Side-chain swaps in a minibinder against a 2Fe-2S ferredoxin-type protein

The target was a 2Fe-2S ferredoxin-type domain-containing protein.

Target sequence: MPEILVTDRSGVQQAVGAEVDRSVMEIVRDAGFDDMVALCGGCCACATCHVYVDPEFVDRMPPISEDESDLLDTSQHRTEHSRLACQVQFTAALEGLRITIAPED

Starting minibinder sequence: GEEEFMEFFLKNEDAFIDFMNIYMAAYRKVKREARKSPMSEEELDKRVKEIFHEYVDKEDLSDDLKKVFKETAEEMPLREAFKFKNKTARLLQ

Modelled complex:
């Protein structure tokens, strides 16, 4: 079963079961990570699903849109590794994806 | 003030979702304009408020709710509005 590795805001890393055709936000939230807030349901209107992606996976990530980038710019914690988890569809290329939930803004 | 607006939205989740979506649509439109004609942060803030007012007026919302949305946006500079939006969204979870 495909998995991703999720590190919460306390620094605890857990392996989480993943499915193709689900967003990374849905995978993380359904696994019970309370740190993953997603009030807008993935409509790209809030930055509450902000995560950092391990650099190893950068080349395997879907392209970032201008809308996603503009939303990430509203966060005080954006880095070069930042993505909105709702904008990342899980694919087989992302098996073993390592992400960290970003701090609250 | 900000606390009064937050209390209102915490009791009116659907209104907050509308506010958030409309505000961020205005922000994205202004950011697209700024790519063509660069703006200072002060100019961005002013332009976002102008576009937000136009968008709110076009929405199928009560006059009272339109007033609340406009007053909420006018009370906060752009960066404070982002913090308000994110904090309110977190508290609604």
């Amino acid at each position: 079963m495909p998995e991703i590795l999720v590190t919460d805001r306390s620094g605890v890393q857990q392996a989480v079961g993943a499915e193709v055709d689900r967003s990374v936000m849905e995978i993380v939230r359904d696994a019970g990570f309370d740190d993953m807030v997603a009030l807008c349901g993935g409509c790209c209107a809030c930055a509450t699903c902000h995560v950092y992606v391990d650099p190893e996976f950068v080349d395997r990530m879907p392209p970032i849109s201008e809308d996603e980038s503009d939303l990430l710019d509203t966060s005080q914690h954006r880095t070069e590794h930042s993505r909105l988890a709702c904008q990342v569809q899980f694919t087989a290329a992302l098996e073993g994806l390592r992400i960290t939930i970003a701090p609250e803004d | 003030g900000e606390e009064e607006f937050m209390e209102f939205f915490l009791k009116n989740e659907d209104a907050f979702i509308d506010f958030m979506n409309i505000y961020m649509a205005a922000y994205r439109k202004v950011k697209r304009e700024a790519r063509k004609s660069p703006m200072s942060e002060e100019e961005l803030d002013k332009r976002v408020k102008e576009i937000f007012h136009e968008y709110v007026d076009k929405e199928d919302l009560s006059d009272d709710l339109k007033k609340v949305f406009k007053e909420t946006a006018e009370e906060m500079p752009l960066r404070e509005a982002f913090k308000f939006k994110n904090k309110t969204a977190r508290l609604l979870q």

Every structure here was computed, and every effect came from comparing predicted interfaces, not from measurement.

The first candidate carried M24G, in the binder's second helix, and versus the starting design it was predicted to bind about equally well. The methionine had rested on target L71, whereas glycine only grazed target A45. Elsewhere, binder M20 reached target L39 and binder R28 formed a salt bridge with target D67, which may have offset the loss. The starting design remained the current lead.

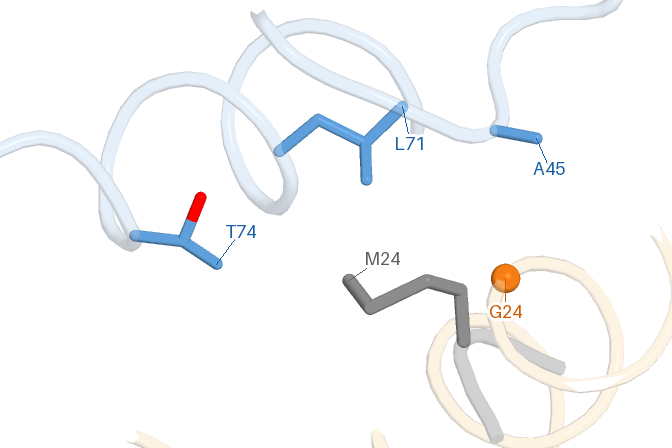
M24G near target A45, L71 and T74, with the old side chain gray, the new one orange and target residues blue. The close-ups each come from a single predicted structure, whose polar contacts are dashed; only those that persist from model to model count as bonds in the text.

When F82Y was introduced in the fifth helix, the predicted verdict for binding was impairment. Binder F82 had packed against target T74, but with tyrosine the complex could not be placed reliably. The two rings differ only by a hydroxyl, so this spot may lack room or a partner for that polar group. The swap was dropped.

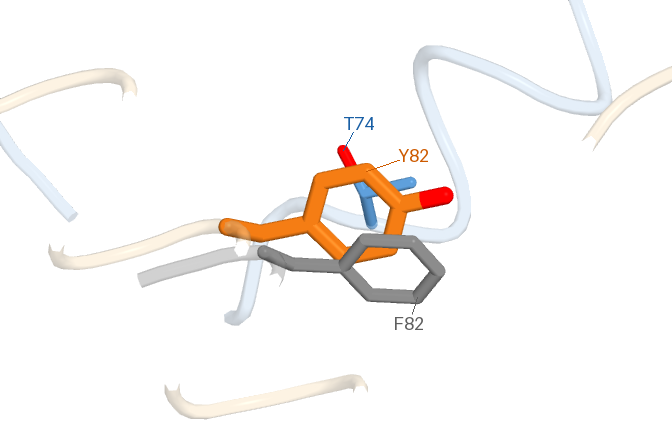
F82Y beside target T74.

When the binder underwent R32H+K83L, its complex was expected to form about as readily as the current lead's. In the second helix, histidine brushed target D67 just as arginine had. In the fifth, leucine exchanged the lysine's faint touch on target Q76 for packing on target D105, and binder R90 picked up target V37. These added contacts brought no evident benefit, and neither swap was kept.

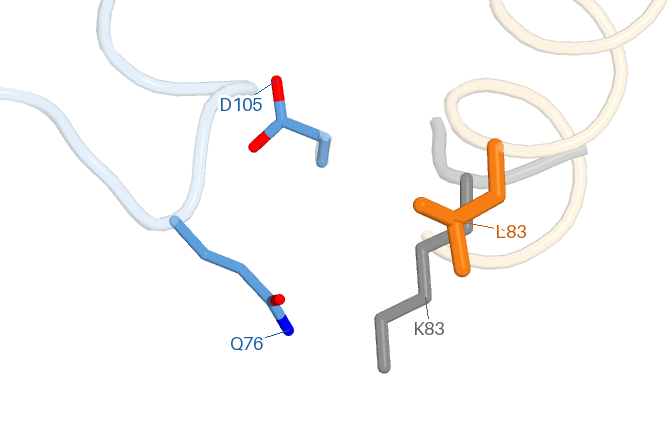
K83L with target Q76 and D105.

Judged against the current lead, R28W+A89Y conferred greatly diminished predicted binding. Binder R28, in the second helix, had lain against target D67 and hydrogen-bonded to the backbone of target C44, while binder A89, in the fifth, sat on target L39. The candidate had no dependable pose and was set aside. Either large ring could have crowded the interface, and their effects could not be separated.

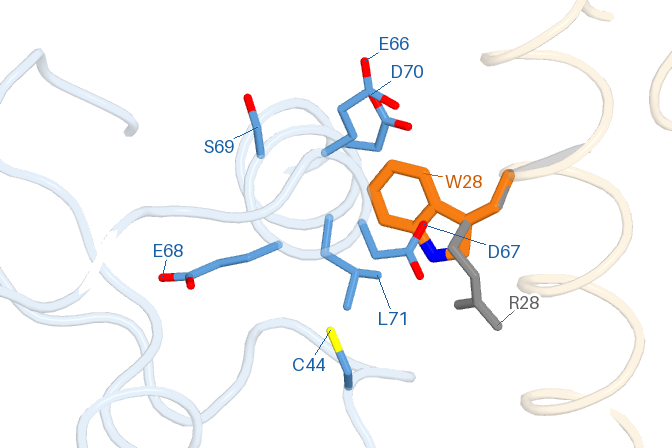
R28W laid onto the earlier design's pose, among target residues including C44, D67, D70 and L71.

Versus the current lead, R28G was predicted to bind far worse. Glycine had no side chain to replace the arginine's contacts with target C44 and D67, and no convincing arrangement of the complex emerged. Position 28 apparently needed some bulk, although glycine's tendency to loosen a helix may also have contributed. The lead was unchanged.

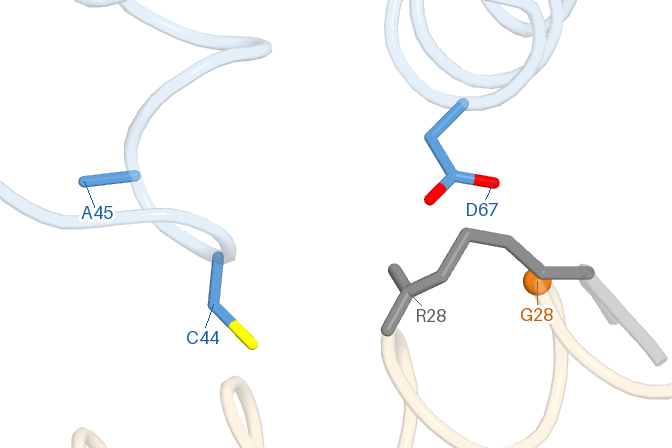
R28G with target C44, A45 and D67.

With N86F introduced in the fifth helix, the computed verdict was a large improvement in binding. Asparagine had only skimmed target A47 and D105, but phenylalanine packed against both, and against target T74 and S75. The ring probably filled an underused patch of surface. Other binder residues also engaged: I17 met target L39, M20 met target C46, and K85 hydrogen-bonded to that cysteine's backbone. This candidate became the current lead.

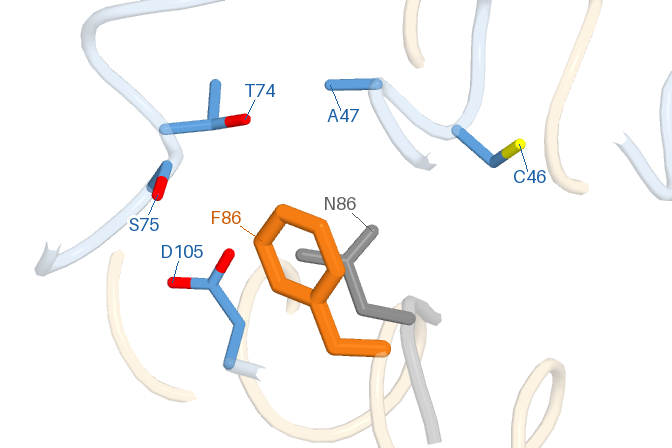
N86F among target C46, A47, T74, S75 and D105.

Once the binder underwent R35K, its complex was expected to form far less readily. Binder R35, in the second helix, had leaned on target E66 and made salt bridges with both E66 and D70. The lysine version could not be docked with confidence and was discarded. Since the charge was preserved, arginine's longer reach and broad guanidinium group were probably what suited this pair of carboxylates.

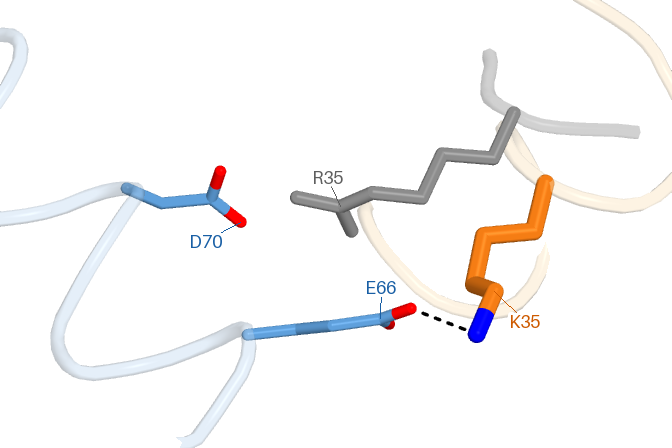
R35K beside target E66 and D70.

Judged against the current lead, I22L+K85V conferred improved predicted binding. Position 22, in the second helix, had no lasting target contact before or after. In the fifth helix, valine gave up the lysine's packing on target C46 and its hydrogen bonds to the C46 backbone and target T74. Meanwhile, binder Y27 gained a hydrogen bond to the backbone of target D70. The contacts did not readily explain the gain, and neither swap could be credited alone. Both were carried forward.

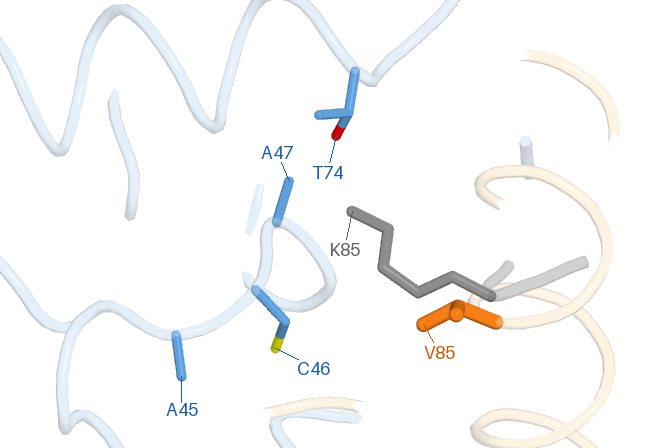
K85V with target A45, C46, A47 and T74.

Versus this new lead, M39L+R79Q was modelled as binding about equally well. Binder position 39, in a loop, made no persistent contact with either side chain, and glutamine in the fifth helix lost only the arginine's marginal approach to target D73. Both sites seemed peripheral, and the swaps were not retained.

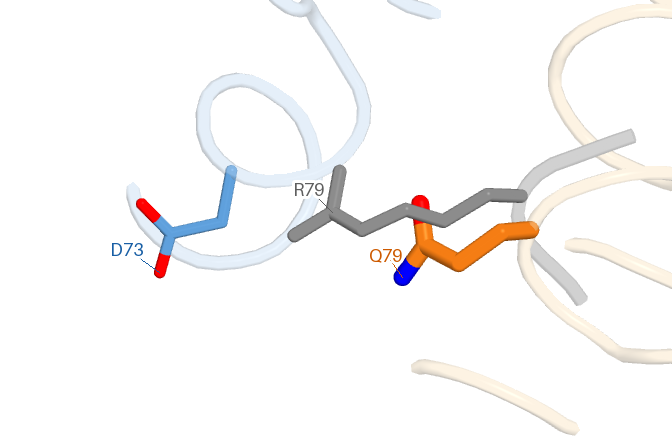
R79Q near target D73.

When R35N+R90H was introduced, the predicted verdict was severe impairment. Asparagine hydrogen-bonded to target D70 but lost the salt bridges to E66 and D70. In the fifth helix, histidine lay on target V37, abandoning the arginine's salt bridge with target E104. Binder R32 took over the pairing with target E66 and D70, and binder K31 packed on target D73, but binder Y27 and F86 lost packing on target D70 and S75, respectively. The substitute salt bridges were evidently not enough. The result agreed with R35K, though the share due to R90H was unknown, and the pair was rejected.

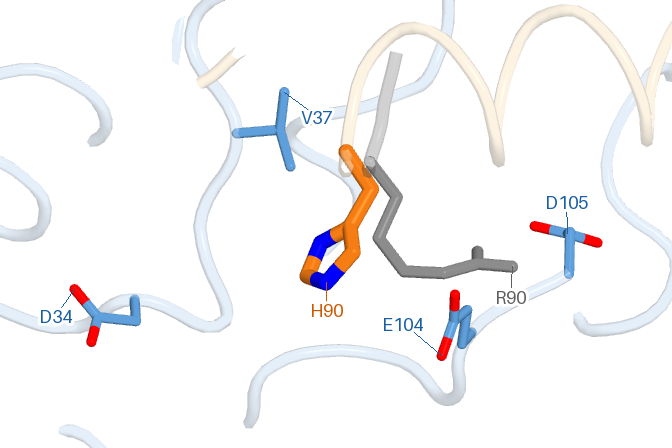
R90H with target D34, V37, E104 and D105.

When the binder underwent F86E, the complex was expected to form less readily. In the current lead, the ring covered target A47, T48, T74, S75 and D105. Glutamate replaced that packing with a hydrogen bond to the D105 backbone and brought its negative charge near the same aspartate. Binder R90 also ended up near the positive target R9. Lost packing combined with repulsion was a plausible cause, and phenylalanine stayed.

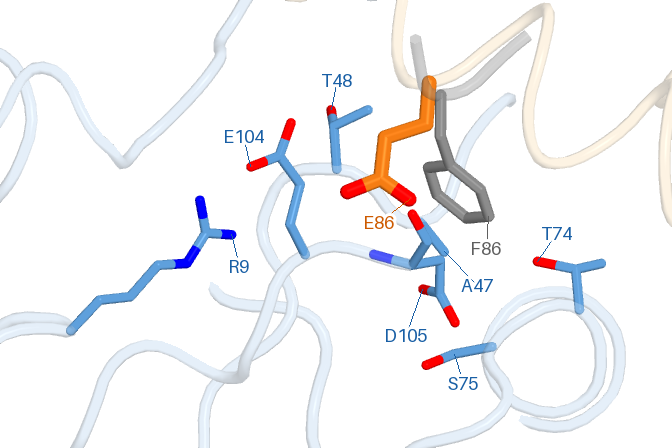
F86E among target residues including A47, T48, T74, S75 and D105.

Judged against the current lead, F16Y conferred essentially no change in predicted binding. Binder F16, in the second helix, had rested on target L39, which tyrosine touched only lightly. Close packing there appeared dispensable, and the lead stood.

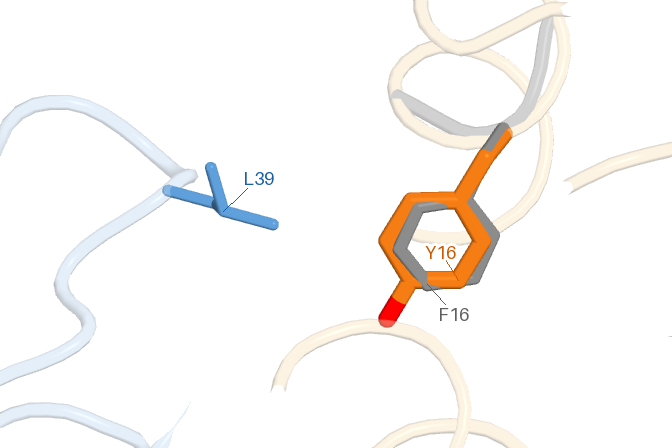
F16Y beside target L39.

Versus the current lead, K31S was predicted to bind worse. From the second helix, lysine had packed on target D70 and formed a salt bridge with target D73. Serine preserved only the packing, suggesting that a long, positive side chain better suited this acidic target helix. Lysine was retained.

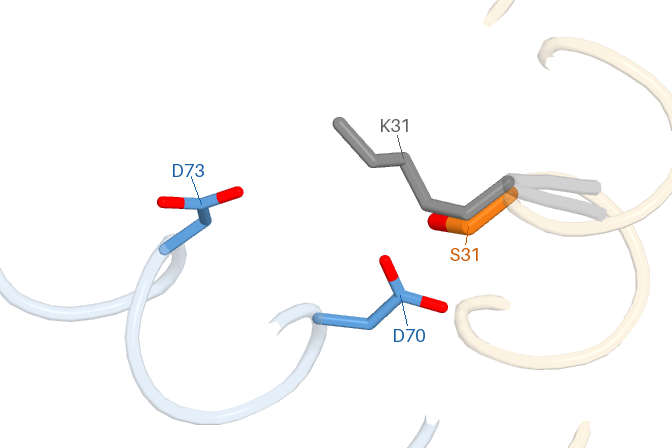
K31S with target D70 and D73.

With K31Y+A89T introduced, the computed verdict was a large impairment. No trustworthy pose showed what became of the lysine's contacts with target D70 and D73 or the alanine's with target L39. Losing the charge may have hurt, as with K31S, and the branched threonine may have fitted its helix poorly. Both candidates that enlarged binder A89 fared badly, but each also altered another sensitive position. Neither swap was kept.

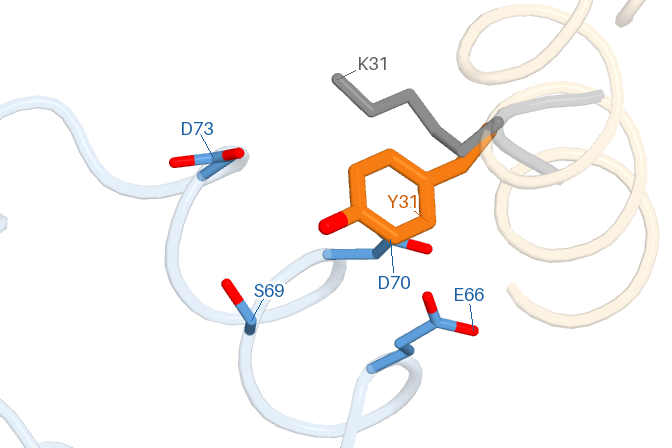
K31Y laid onto the earlier design's pose, near target E66, S69, D70 and D73.

When the binder underwent R28L, its complex was expected to form more readily. Leucine surrendered the hydrogen bond to the backbone of target C44, maintained packing on target D67 and L71, and added target D70. Read alongside R28G, this implied that the position needed a side chain to fill the space against the target helix more than it needed the charge or hydrogen bond. Leucine also favors helices. This candidate became the current lead.

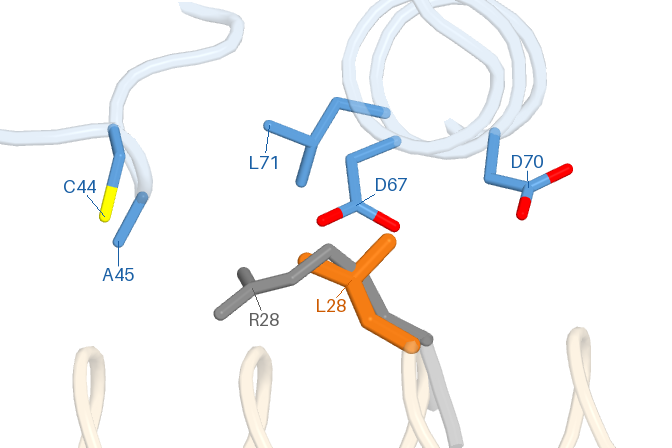
R28L among target C44, A45, D67, D70 and L71.

Judged against that lead, I17Y+M20W, both in the second helix, conferred diminished predicted binding. Tyrosine settled on target L39, which isoleucine had hardly reached. Tryptophan traded the methionine's contact with target C40 for target L39, C46 and T48, plus a hydrogen bond to the backbone of target A45. However, binder F86 lost contact with target S75. The added bulk may have disturbed the neighboring fit, though neither swap was tested alone. Both were dropped.

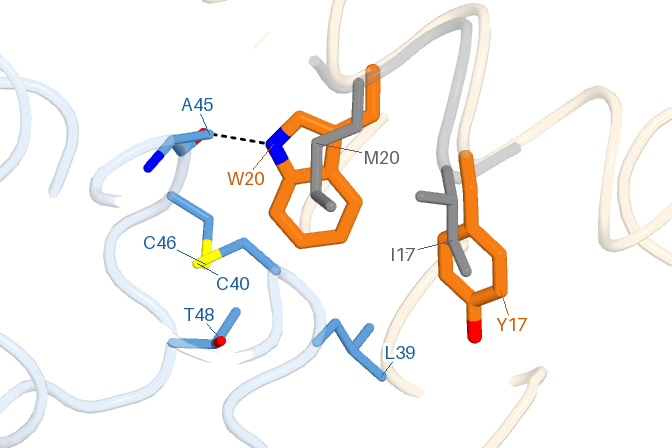
I17Y+M20W with target L39, C40, A45, C46 and T48.

Versus the current lead, E13K was modelled as binding about equally well. Either side chain, projecting from the second helix, merely grazed target L39. Reversing the charge probably mattered little because no charged target residue was in contact, and the swap was not adopted.

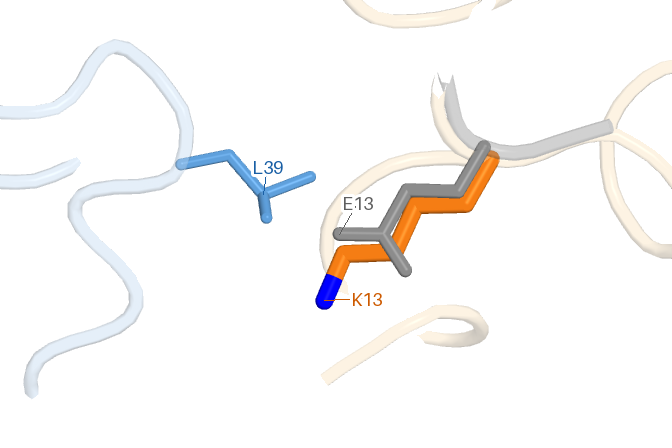
E13K near target L39.

When N21D was introduced in the same helix, the predicted verdict was no appreciable change. Asparagine had made glancing contact with target C43 and A45, and aspartate did so with A45 alone. This loosely engaged site seemed to tolerate a negative charge, and the lead stayed as it was.

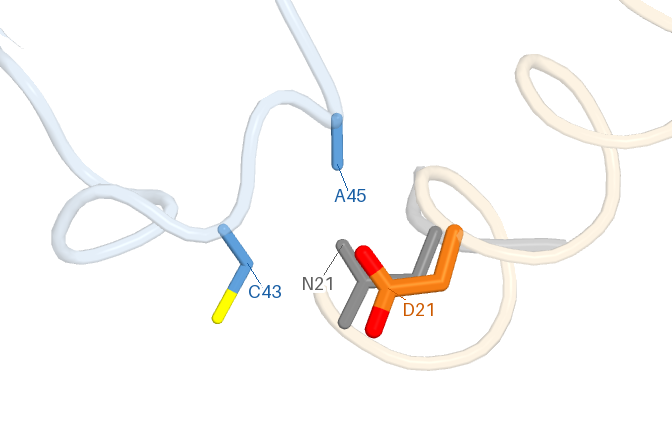
N21D near target C43 and A45.

When the binder underwent F86K, its complex was expected to form about as readily as before. Lysine retained the ring's packing on target T48 and D105, hydrogen-bonded to the side chain and backbone of target T74, and formed a salt bridge with D105. Binder Q93 gained hydrogen bonds to the backbones of target M36 and A38, while binder R90 met target V37 but lost its bond to the D105 backbone. Polar contacts apparently made up for the ring when the charge complemented the target's, unlike in F86E. With no clear gain, phenylalanine was kept.

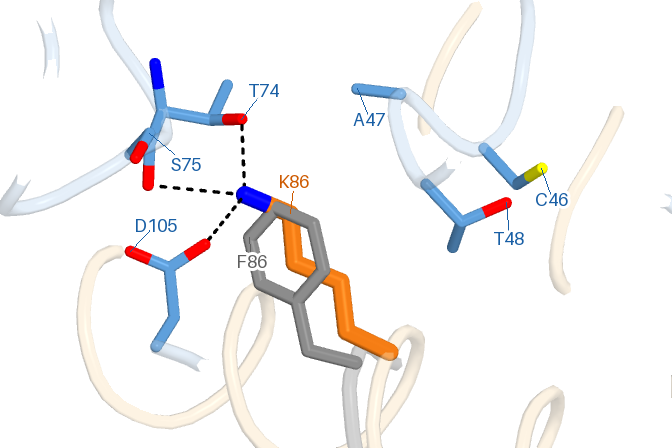
F86K among target C46, A47, T48, T74, S75 and D105.

The best design overall carried I22L+R28L+K85V+N86F. It had a confidently modelled interface and was predicted to bind far better than the start.

Final sequence: GEEEFMEFFLKNEDAFIDFMNLYMAAYLKVKREARKSPMSEEELDKRVKEIFHEYVDKEDLSDDLKKVFKETAEEMPLREAFKFVFKTARLLQ

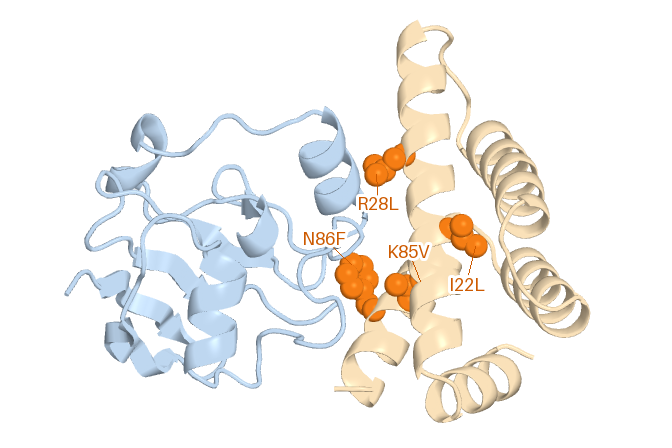
The whole final complex, with the target pale blue, the binder pale orange and the side chains that differ from the start as orange spheres.

The predictions favored a binder that met the target's acidic helix with both positive charge and close packing. That meant arginine at binder position 35 for target E66 and D70, lysine at 31 near target D70 and D73, and a medium-sized hydrophobic residue, leucine, at 28 against target D67, D70 and L71. On the binder's fifth helix they favored phenylalanine at 82 against target T74, and at 86 either phenylalanine, spanning target A47, T48, T74, S75 and D105, or lysine, pairing with D105. Binder L22 and V85 were favored as a pair despite making no steady contact. Binder M20, Y27 and R90 also supported the interface, at target C40, D70 and E104 respectively, although none was varied alone.

The predictions disfavored glycine at binder position 28, serine at 31, even the conservative lysine at 35, tyrosine at 82 and glutamate at 86. Large aromatic residues introduced together at 17 and 20, or at 28 and 89, were also best avoided. Extra contacts alone did not ensure better predicted binding, which seemed to depend on matching each side chain's size and charge to the surface it faced.